User: Which surface does this antibody Fv cover on its target, a thioredoxin domain-containing protein from Hippea?

Target: MKELDSKEEFESFIQNKKPSIVVFSTHDCATCKPVKDKIASRFKDIDAANIYLDDVRELAGELSIFNVPVVCIYLEGKELYRFIRVFSLDKIEEKINRIMEFI

Starting design: VH: EVQLVESGGGLVQPGGSLRLSCAASGFTLSDYVIHWVRQAPGKGLEWVAYIYPLQDDTSYADSVKGRFTISADTSKNTAYLQMNSLRAEDTAVYYCARDNGLDFGTLDYWGQGTLVTVSS VL: DIQMTQSPSSLSASVGDRVTITCRASQSISNDLAWYQQKPGKAPKLLIYSASTLQSGVPSRFSGSRSGTDFTLTISSLQPEDFATYYCQQNYSDPLTFGQGTKVEIK

Modelled complex:
Amino acid sequence: MKELDSKEEFESFIQNKKPSIVVFSTHDCATCKPVKDKIASRFKDIDAANIYLDDVRELAGELSIFNVPVVCIYLEGKELYRFIRVFSLDKIEEKINRIMEFI
Amino acid sequence: EVQLVESGGGLVQPGGSLRLSCAASGFTLSDYVIHWVRQAPGKGLEWVAYIYPLQDDTSYADSVKGRFTISADTSKNTAYLQMNSLRAEDTAVYYCARDNGLDFGTLDYWGQGTLVTVSS
Amino acid sequence: DIQMTQSPSSLSASVGDRVTITCRASQSISNDLAWYQQKPGKAPKLLIYSASTLQSGVPSRFSGSRSGTDFTLTISSLQPEDFATYYCQQNYSDPLTFGQGTKVEIK
């Protein structure tokens, strides 16, 4: 899974014309690693990245992300869906499939 | 101490309705995914539905979709299962269970169950 | 839906025996499998999650392992209190599905 090291890398990554997944985490988040691993395994054909919000603190405030993990689906720079802390990967897949039907 | 207590079970005729309650204590309900799992007499376990109150996220088994509605009242720390258009095959002990929040779909605390009997 | 097939359906064993229960998934589910113990008239109790992680407060005689789509619950030395029905459950994909159960009887 790609690691985004700055706000600029994040802003570039999400501009894709196909759906992209961003995992928002922190370095001390014990539950974030399993989430990253499961996303990478389940969505091999989808561009997915992780960003550590404790390395890019201004982004956490801008996105109103107060608890991790958070998983977002982006299309052309816009957040389409947000999943907070606990979620079924099937719900993420449903949203990706829905997006793919309309692009 | 984490505790879940189901109530509202009973005898009902086919086509009838019941509302089950799942009262939570020892944790904040809205922070966890709550599941309903049922067990027909002498049979195995069948997942029914879940709710994540923080995101108002719900899901249902195909066997109950359109007939059952899961909900939560966070001010009462209680989840509910509204069961409509009940059928004989809905006869079961209904458990509410808490997702462990570490590995979605893993149920670490269960209530004692409440029996629903659908019979003419 | 992912089908979970347990074997055996029932077994009888003596106190102190090593007991093995298996569960087969109808597709790959990674390590997304839990084991539950249910005693008569009681709710299920979580024993193991993520295939091999022991739930807090569960005795160390219980262990779980995976080989491909085959999952195993092992009780290294059966105790009288282990009389119960055991269920596996996958949490890889919705709907969550359980095996049909394995009844363990103590002779």

Model: It covers the strand and loop from R82 to S88, plus neighbouring helices bearing K38, R42, D90 and K91. Every structure and outcome here is a model's prediction rather than a laboratory measurement. Binder residues carry a chain label and target residues do not; numbering is sequential along each chain.

User: The first step changes heavy-chain Y to R at position 52 and G to R at 105. The tyrosine hydrogen-bonds to the I84 backbone and rests on V86; the glycine has no lasting contact.

Model: The pair scores far below the starting design, with no reliable binding pose. Losing the ring against V86 may be costly, but the edits are not separated.

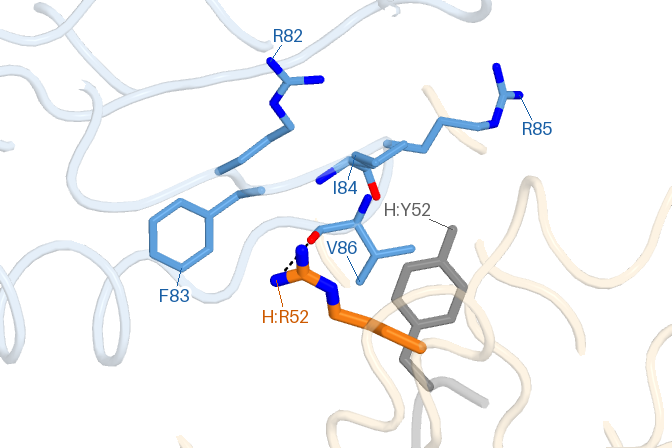
Heavy-chain Y to R at position 52 near I84 and V86, with the old side chain gray, the new one orange and target residues blue. These views use one predicted model apiece and draw its polar contacts as dashes; a bond that most other predictions lack is treated as absent in the text.

User: What about heavy-chain G to S at position 101 and G to R at 105, with light-chain S to R at 93? Only the first glycine grazes the target, at V86; the serine hydrogen-bonds to D90.

Model: This outperforms the start in silico and becomes the current lead. Light-chain R93 forms salt bridges with D90 and E93, plausibly outweighing its closeness to positive R42. Heavy-chain S101 brushes T31, and heavy-chain R105 skims V86 through S88. The edits share the credit.

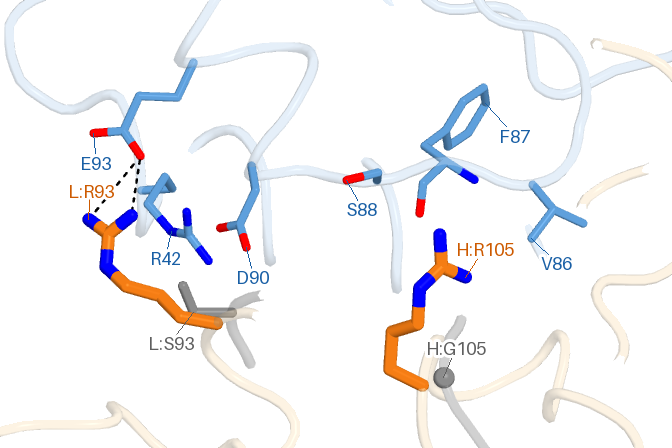
Light-chain S to R at position 93 and heavy-chain G to R at 105, with R42, F87, D90 and E93.

User: Next come heavy-chain S to G at position 101 and D to S at 103. The serine brushes T31; the aspartate pairs with K38.

Model: Predicted binding is much weaker. The heavy-chain S103 contact with K38 is faint, and heavy-chain F104 leaves V86. The lost salt bridge or a floppier loop could be responsible.

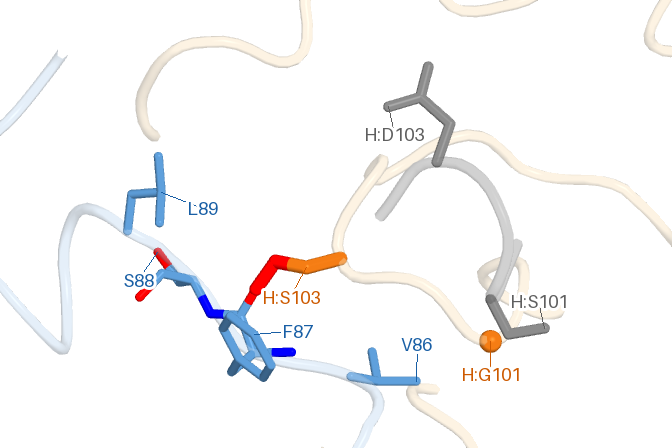
Heavy-chain D to S at position 103 and S to G at 101 near V86 through L89, with the old binder laid onto the new pose.

User: And D to N at both heavy-chain position 31 and light-chain position 94? The former pairs with R85; the latter makes a backbone hydrogen bond to D90, despite their like charges.

Model: That is expected to hurt badly, and the model cannot place the binder reliably. Losing the attraction to R85 may outweigh any relief near D90.

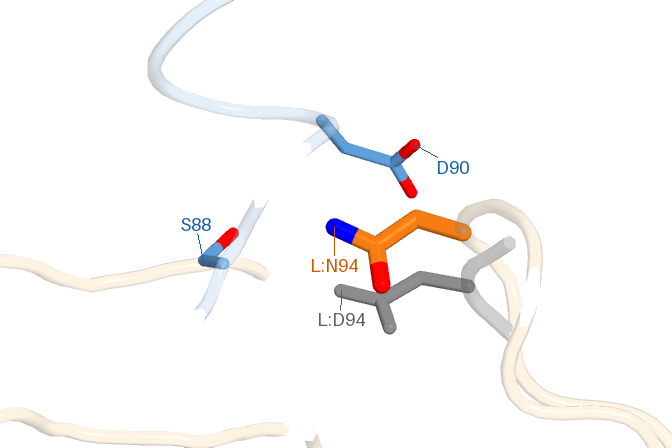
Light-chain D to N at position 94, with S88 and D90.

User: Suppose the heavy chain takes D to S at position 99, L to Q at 102 and F to Q at 104. The old residues respectively graze V86, touch A30, and nestle against V35, V86 and F87.

Model: The variant underperforms heavily in silico, without a dependable pose. Polar glutamines probably suit this greasy patch poorly.

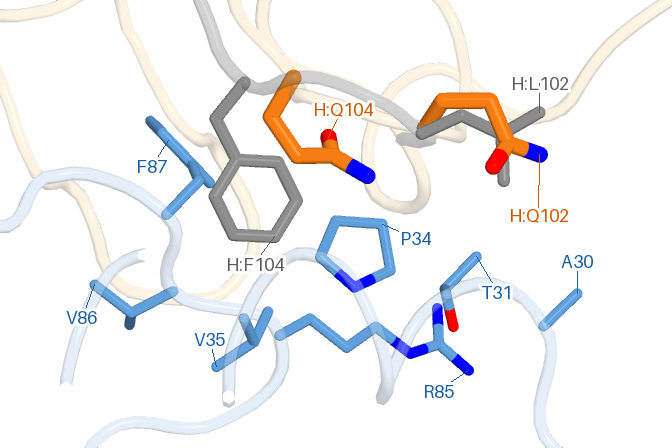
Heavy-chain F to Q at position 104 and L to Q at 102, with A30, V35, V86 and F87.

User: How about heavy-chain D to L at position 57 and R to Y at 105? The aspartate pairs with K91; the arginine skims V86 through S88.

Model: It scores below the current lead. Heavy-chain Y105 hydrogen-bonds to the F87 backbone, but heavy-chain L57 merely grazes S88, and heavy-chain T58 loses its bond to K91. Leaving that lysine unpartnered may be the cost.

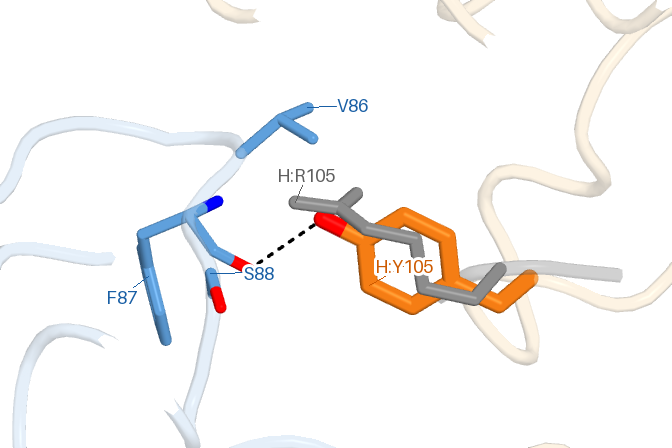
Heavy-chain R to Y at position 105, with V86, F87 and S88.

User: Now take heavy-chain Y to F at position 52 and L to Y at 102, plus light-chain D to Y at 94. The originals contact I84 and V86, A30, and D90, respectively.

Model: These are expected to reduce affinity sharply, and no trustworthy pose emerges. Phenylalanine lacks the hydroxyl that likely bonds to I84, and the new tyrosines may crowd the interface.

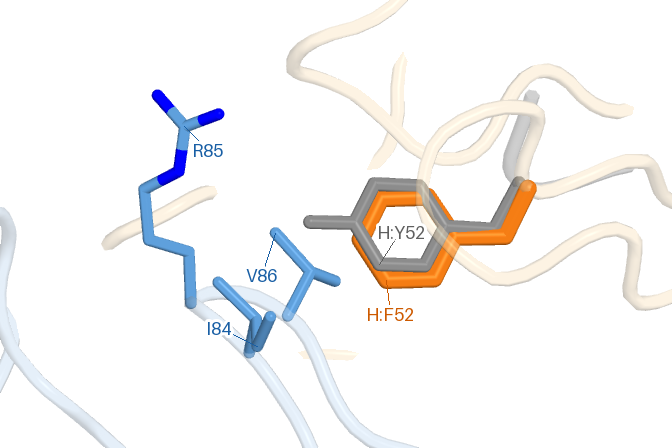
Heavy-chain Y to F at position 52 near I84 and V86, with the variant laid onto the earlier design's pose.

User: What of heavy-chain S to G at position 101 with light-chain N to D at 31? The serine brushes T31; the asparagine has no regular partner.

Model: The result falls far below the current lead, its pose uncertain. Both steps restoring this glycine fare poorly in silico, hinting that serine steadies the loop.

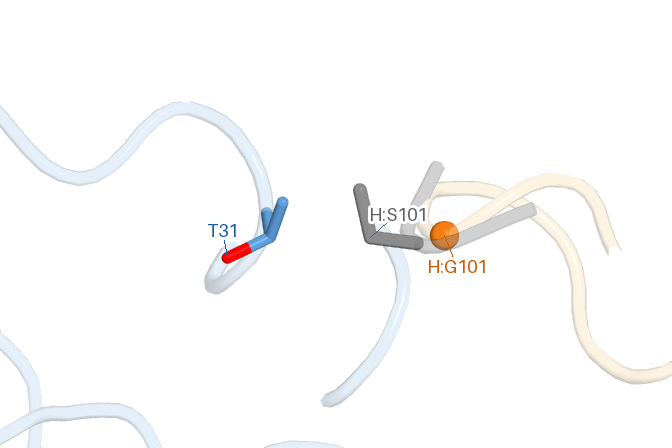
Heavy-chain S to G at position 101, with T31.

User: Another step combines light-chain N to D at position 31 with heavy-chain Y to D at 32. Neither original holds a steady contact.

Model: This design is predicted to bind more tightly and becomes the current lead. Neither aspartate engages the target steadily, and contacts elsewhere come and go, so they do not explain the gain. Added negative charge may suit this largely basic surface. Tolerance of light-chain D31 also casts more suspicion on the previous step's glycine.

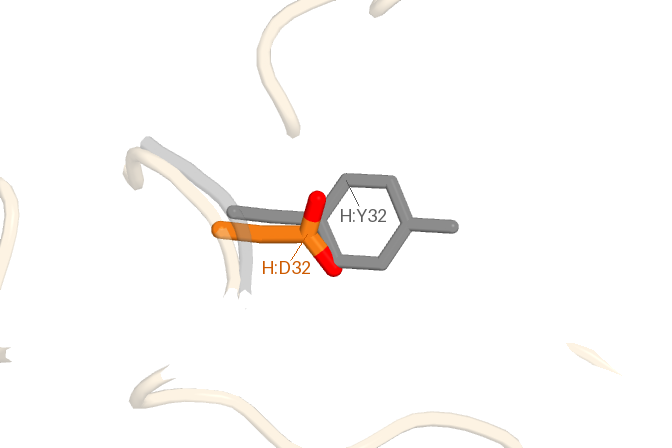
Heavy-chain Y to D at position 32, with no target residue close enough to draw.

User: Consider heavy-chain D to W at position 57, where the aspartate pairs with K91, and L to D at 102, where the leucine grazes A30, T31 and P34.

Model: The combination is expected to hurt considerably. Heavy-chain W57 spreads over F83, F87, S88 and K91 but gives up the salt bridge, while heavy-chain D102 puts charge near T31 and P34. More contact apparently does not compensate.

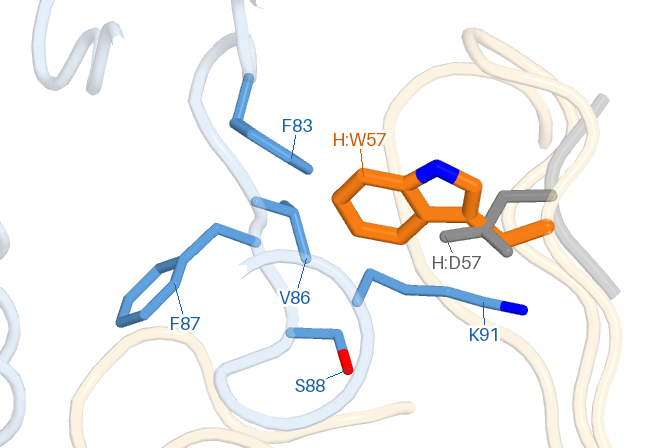
Heavy-chain D to W at position 57, with F83, F87, S88 and K91.

User: What happens with heavy-chain D to G at position 56 and light-chain P to S at 95? Neither has a consistent target contact.

Model: They are expected to enhance affinity, and the current lead takes both. The new residues also lack steady contacts, but heavy-chain Y52 regains V86 and heavy-chain Q55 regains I84. Greater backbone freedom may let the loops settle.

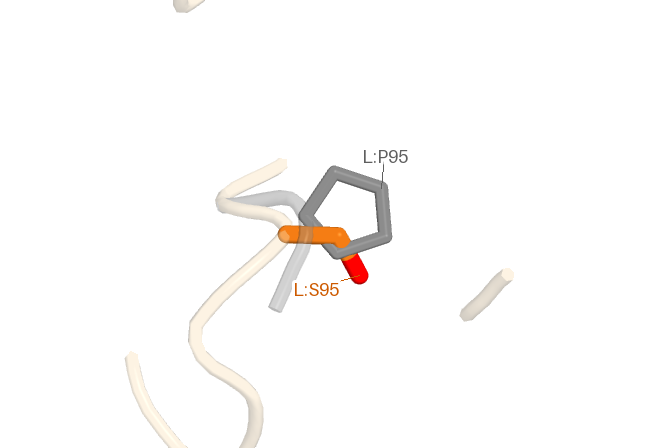
Light-chain P to S at position 95, with no target residue within drawing range.

User: Then there are heavy-chain D to G at position 103 and F to L at 104. The aspartate pairs with K38; the ring lies against V35, K38, V86 and F87.

Model: The variant scores about level with the current lead, which stays. Heavy-chain G103 loses K38 and heavy-chain L104 keeps only V86. New bonds from heavy-chain D31 and D32 to R85 may compensate, so this K38 salt bridge seems dispensable here.

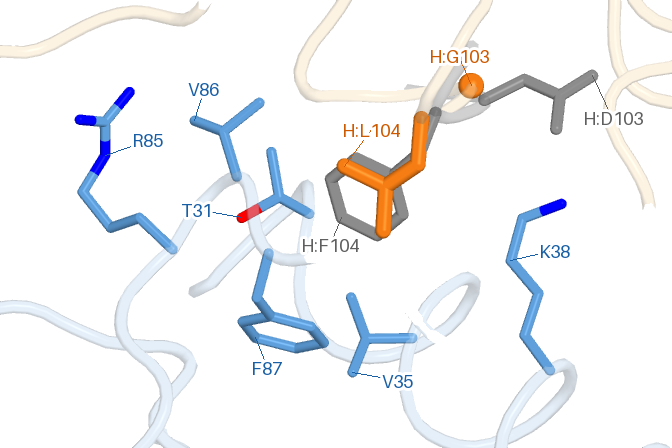
Heavy-chain F to L at position 104 and D to G at 103, with V35, K38, V86 and F87.

User: And heavy-chain T to H at position 58 with light-chain Y to W at 92? Their backbones bond to K91 and R42, respectively, and the tyrosine also leans on R42.

Model: The pair scores above the current lead and replaces it. The contacts are unchanged and offer no clear explanation, though tryptophan's broader ring may cover R42 better.

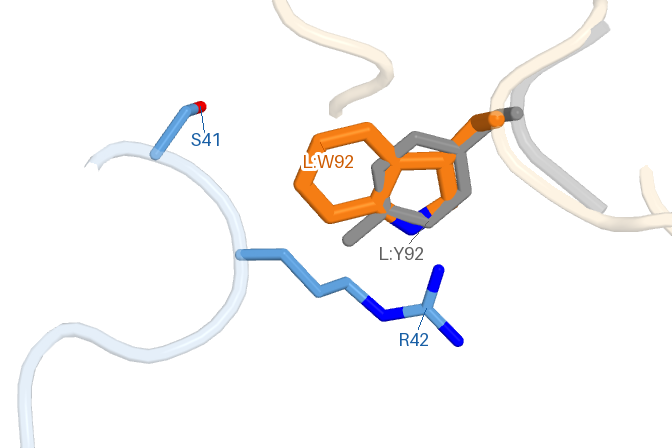
Light-chain Y to W at position 92, with S41 and R42.

User: What about heavy-chain L to V at position 102 and R to L at 105? The leucine grazes A30, T31 and P34; the arginine now hydrogen-bonds to the F87 backbone.

Model: This is predicted to bind far more weakly. Heavy-chain V102 still skims T31 and P34, but heavy-chain L105 only brushes F87, and heavy-chain Y52 loses I84 and V86. The missing hydrogen bond may let the binder shift.

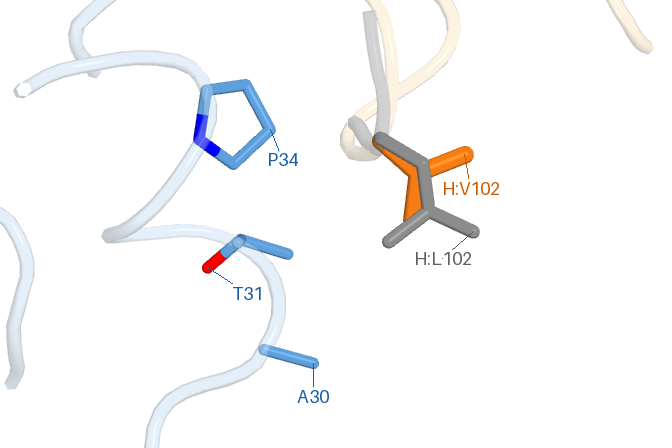
Heavy-chain L to V at position 102, with A30, T31 and P34.

User: Take heavy-chain Q to E at position 55 and R to T at 105, with light-chain W to L at 92. The glutamine bonds to the R82 and I84 backbones, the arginine to the F87 backbone, and the tryptophan rests on R42.

Model: It underperforms by a wide margin in silico, leaving the pose unresolved. Glutamate cannot donate hydrogen bonds as glutamine does, though any of these edits could be responsible.

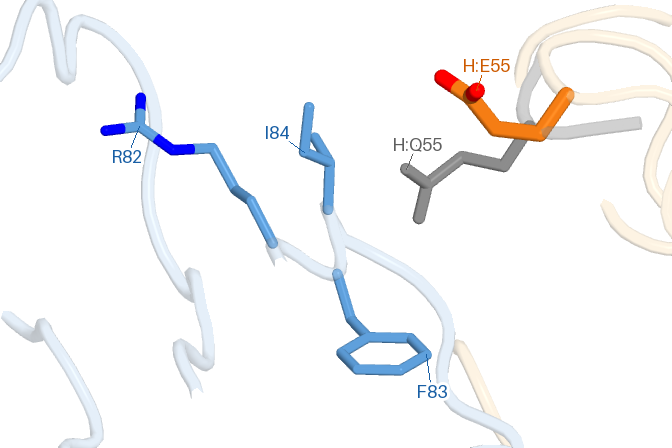
Heavy-chain Q to E at position 55 near R82, F83 and I84, with the variant laid onto the earlier design's pose.

User: How do heavy-chain Y to N at position 50 and D to Y at 99 fare? The tyrosine grazes S88 and K91, the aspartate V86.

Model: They are expected to reduce affinity. Neither replacement keeps a steady contact, heavy-chain Y52 loses its I84 bond, and heavy-chain D57 loses its K91 salt bridge. The originals may support their neighbours.

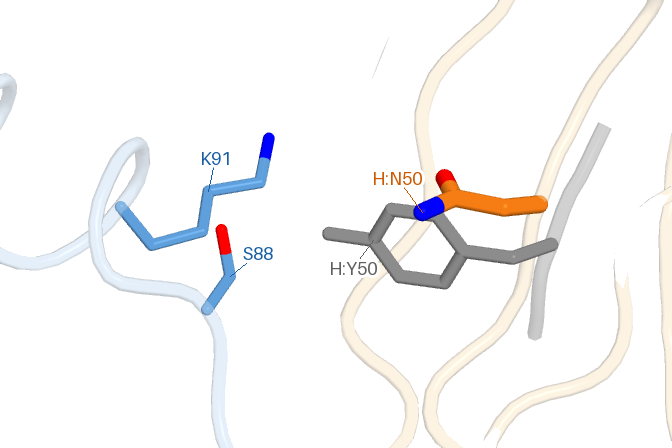
Heavy-chain Y to N at position 50, with S88 and K91.

User: Which design is best overall, and what does this target want?

Model: The lead that gained heavy-chain H58 and light-chain W92 scores far above the start, with a confidently predicted interface: VH: EVQLVESGGGLVQPGGSLRLSCAASGFTLSDDVIHWVRQAPGKGLEWVAYIYPLQGDHSYADSVKGRFTISADTSKNTAYLQMNSLRAEDTAVYYCARDNSLDFRTLDYWGQGTLVTVSS VL: DIQMTQSPSSLSASVGDRVTITCRASQSISDDLAWYQQKPGKAPKLLIYSASTLQSGVPSRFSGSRSGTDFTLTISSLQPEDFATYYCQQNWRDSLTFGQGTKVEIK

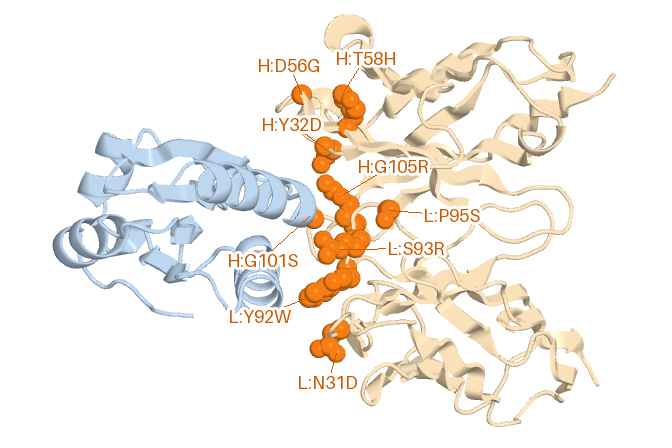
The final complex, with the target pale blue, the binder pale orange and side chains that differ from the start as orange spheres.

The predictions favor hydrogen bonds to the exposed backbone of R82, I84 and F87, supplied by heavy-chain Q55, Y52 and R105, and a hydrophobic side chain at heavy-chain 104 against the patch around V35 and F87. Around these, they favor matched charges: heavy-chain D31 for R85, heavy-chain D57 for K91, and light-chain R93 for D90 and E93. Light-chain D32 and heavy-chain D103 meet K38, though the latter appears negotiable, and an aromatic at light-chain 92 suits R42.

They argue against glycine at heavy-chain 101, polar replacements at heavy-chain 102 and 104, hydrophobic replacements at heavy-chain 57, and disturbing the backbone-bonding residues. Because every step combines edits, these single-position preferences remain inferences.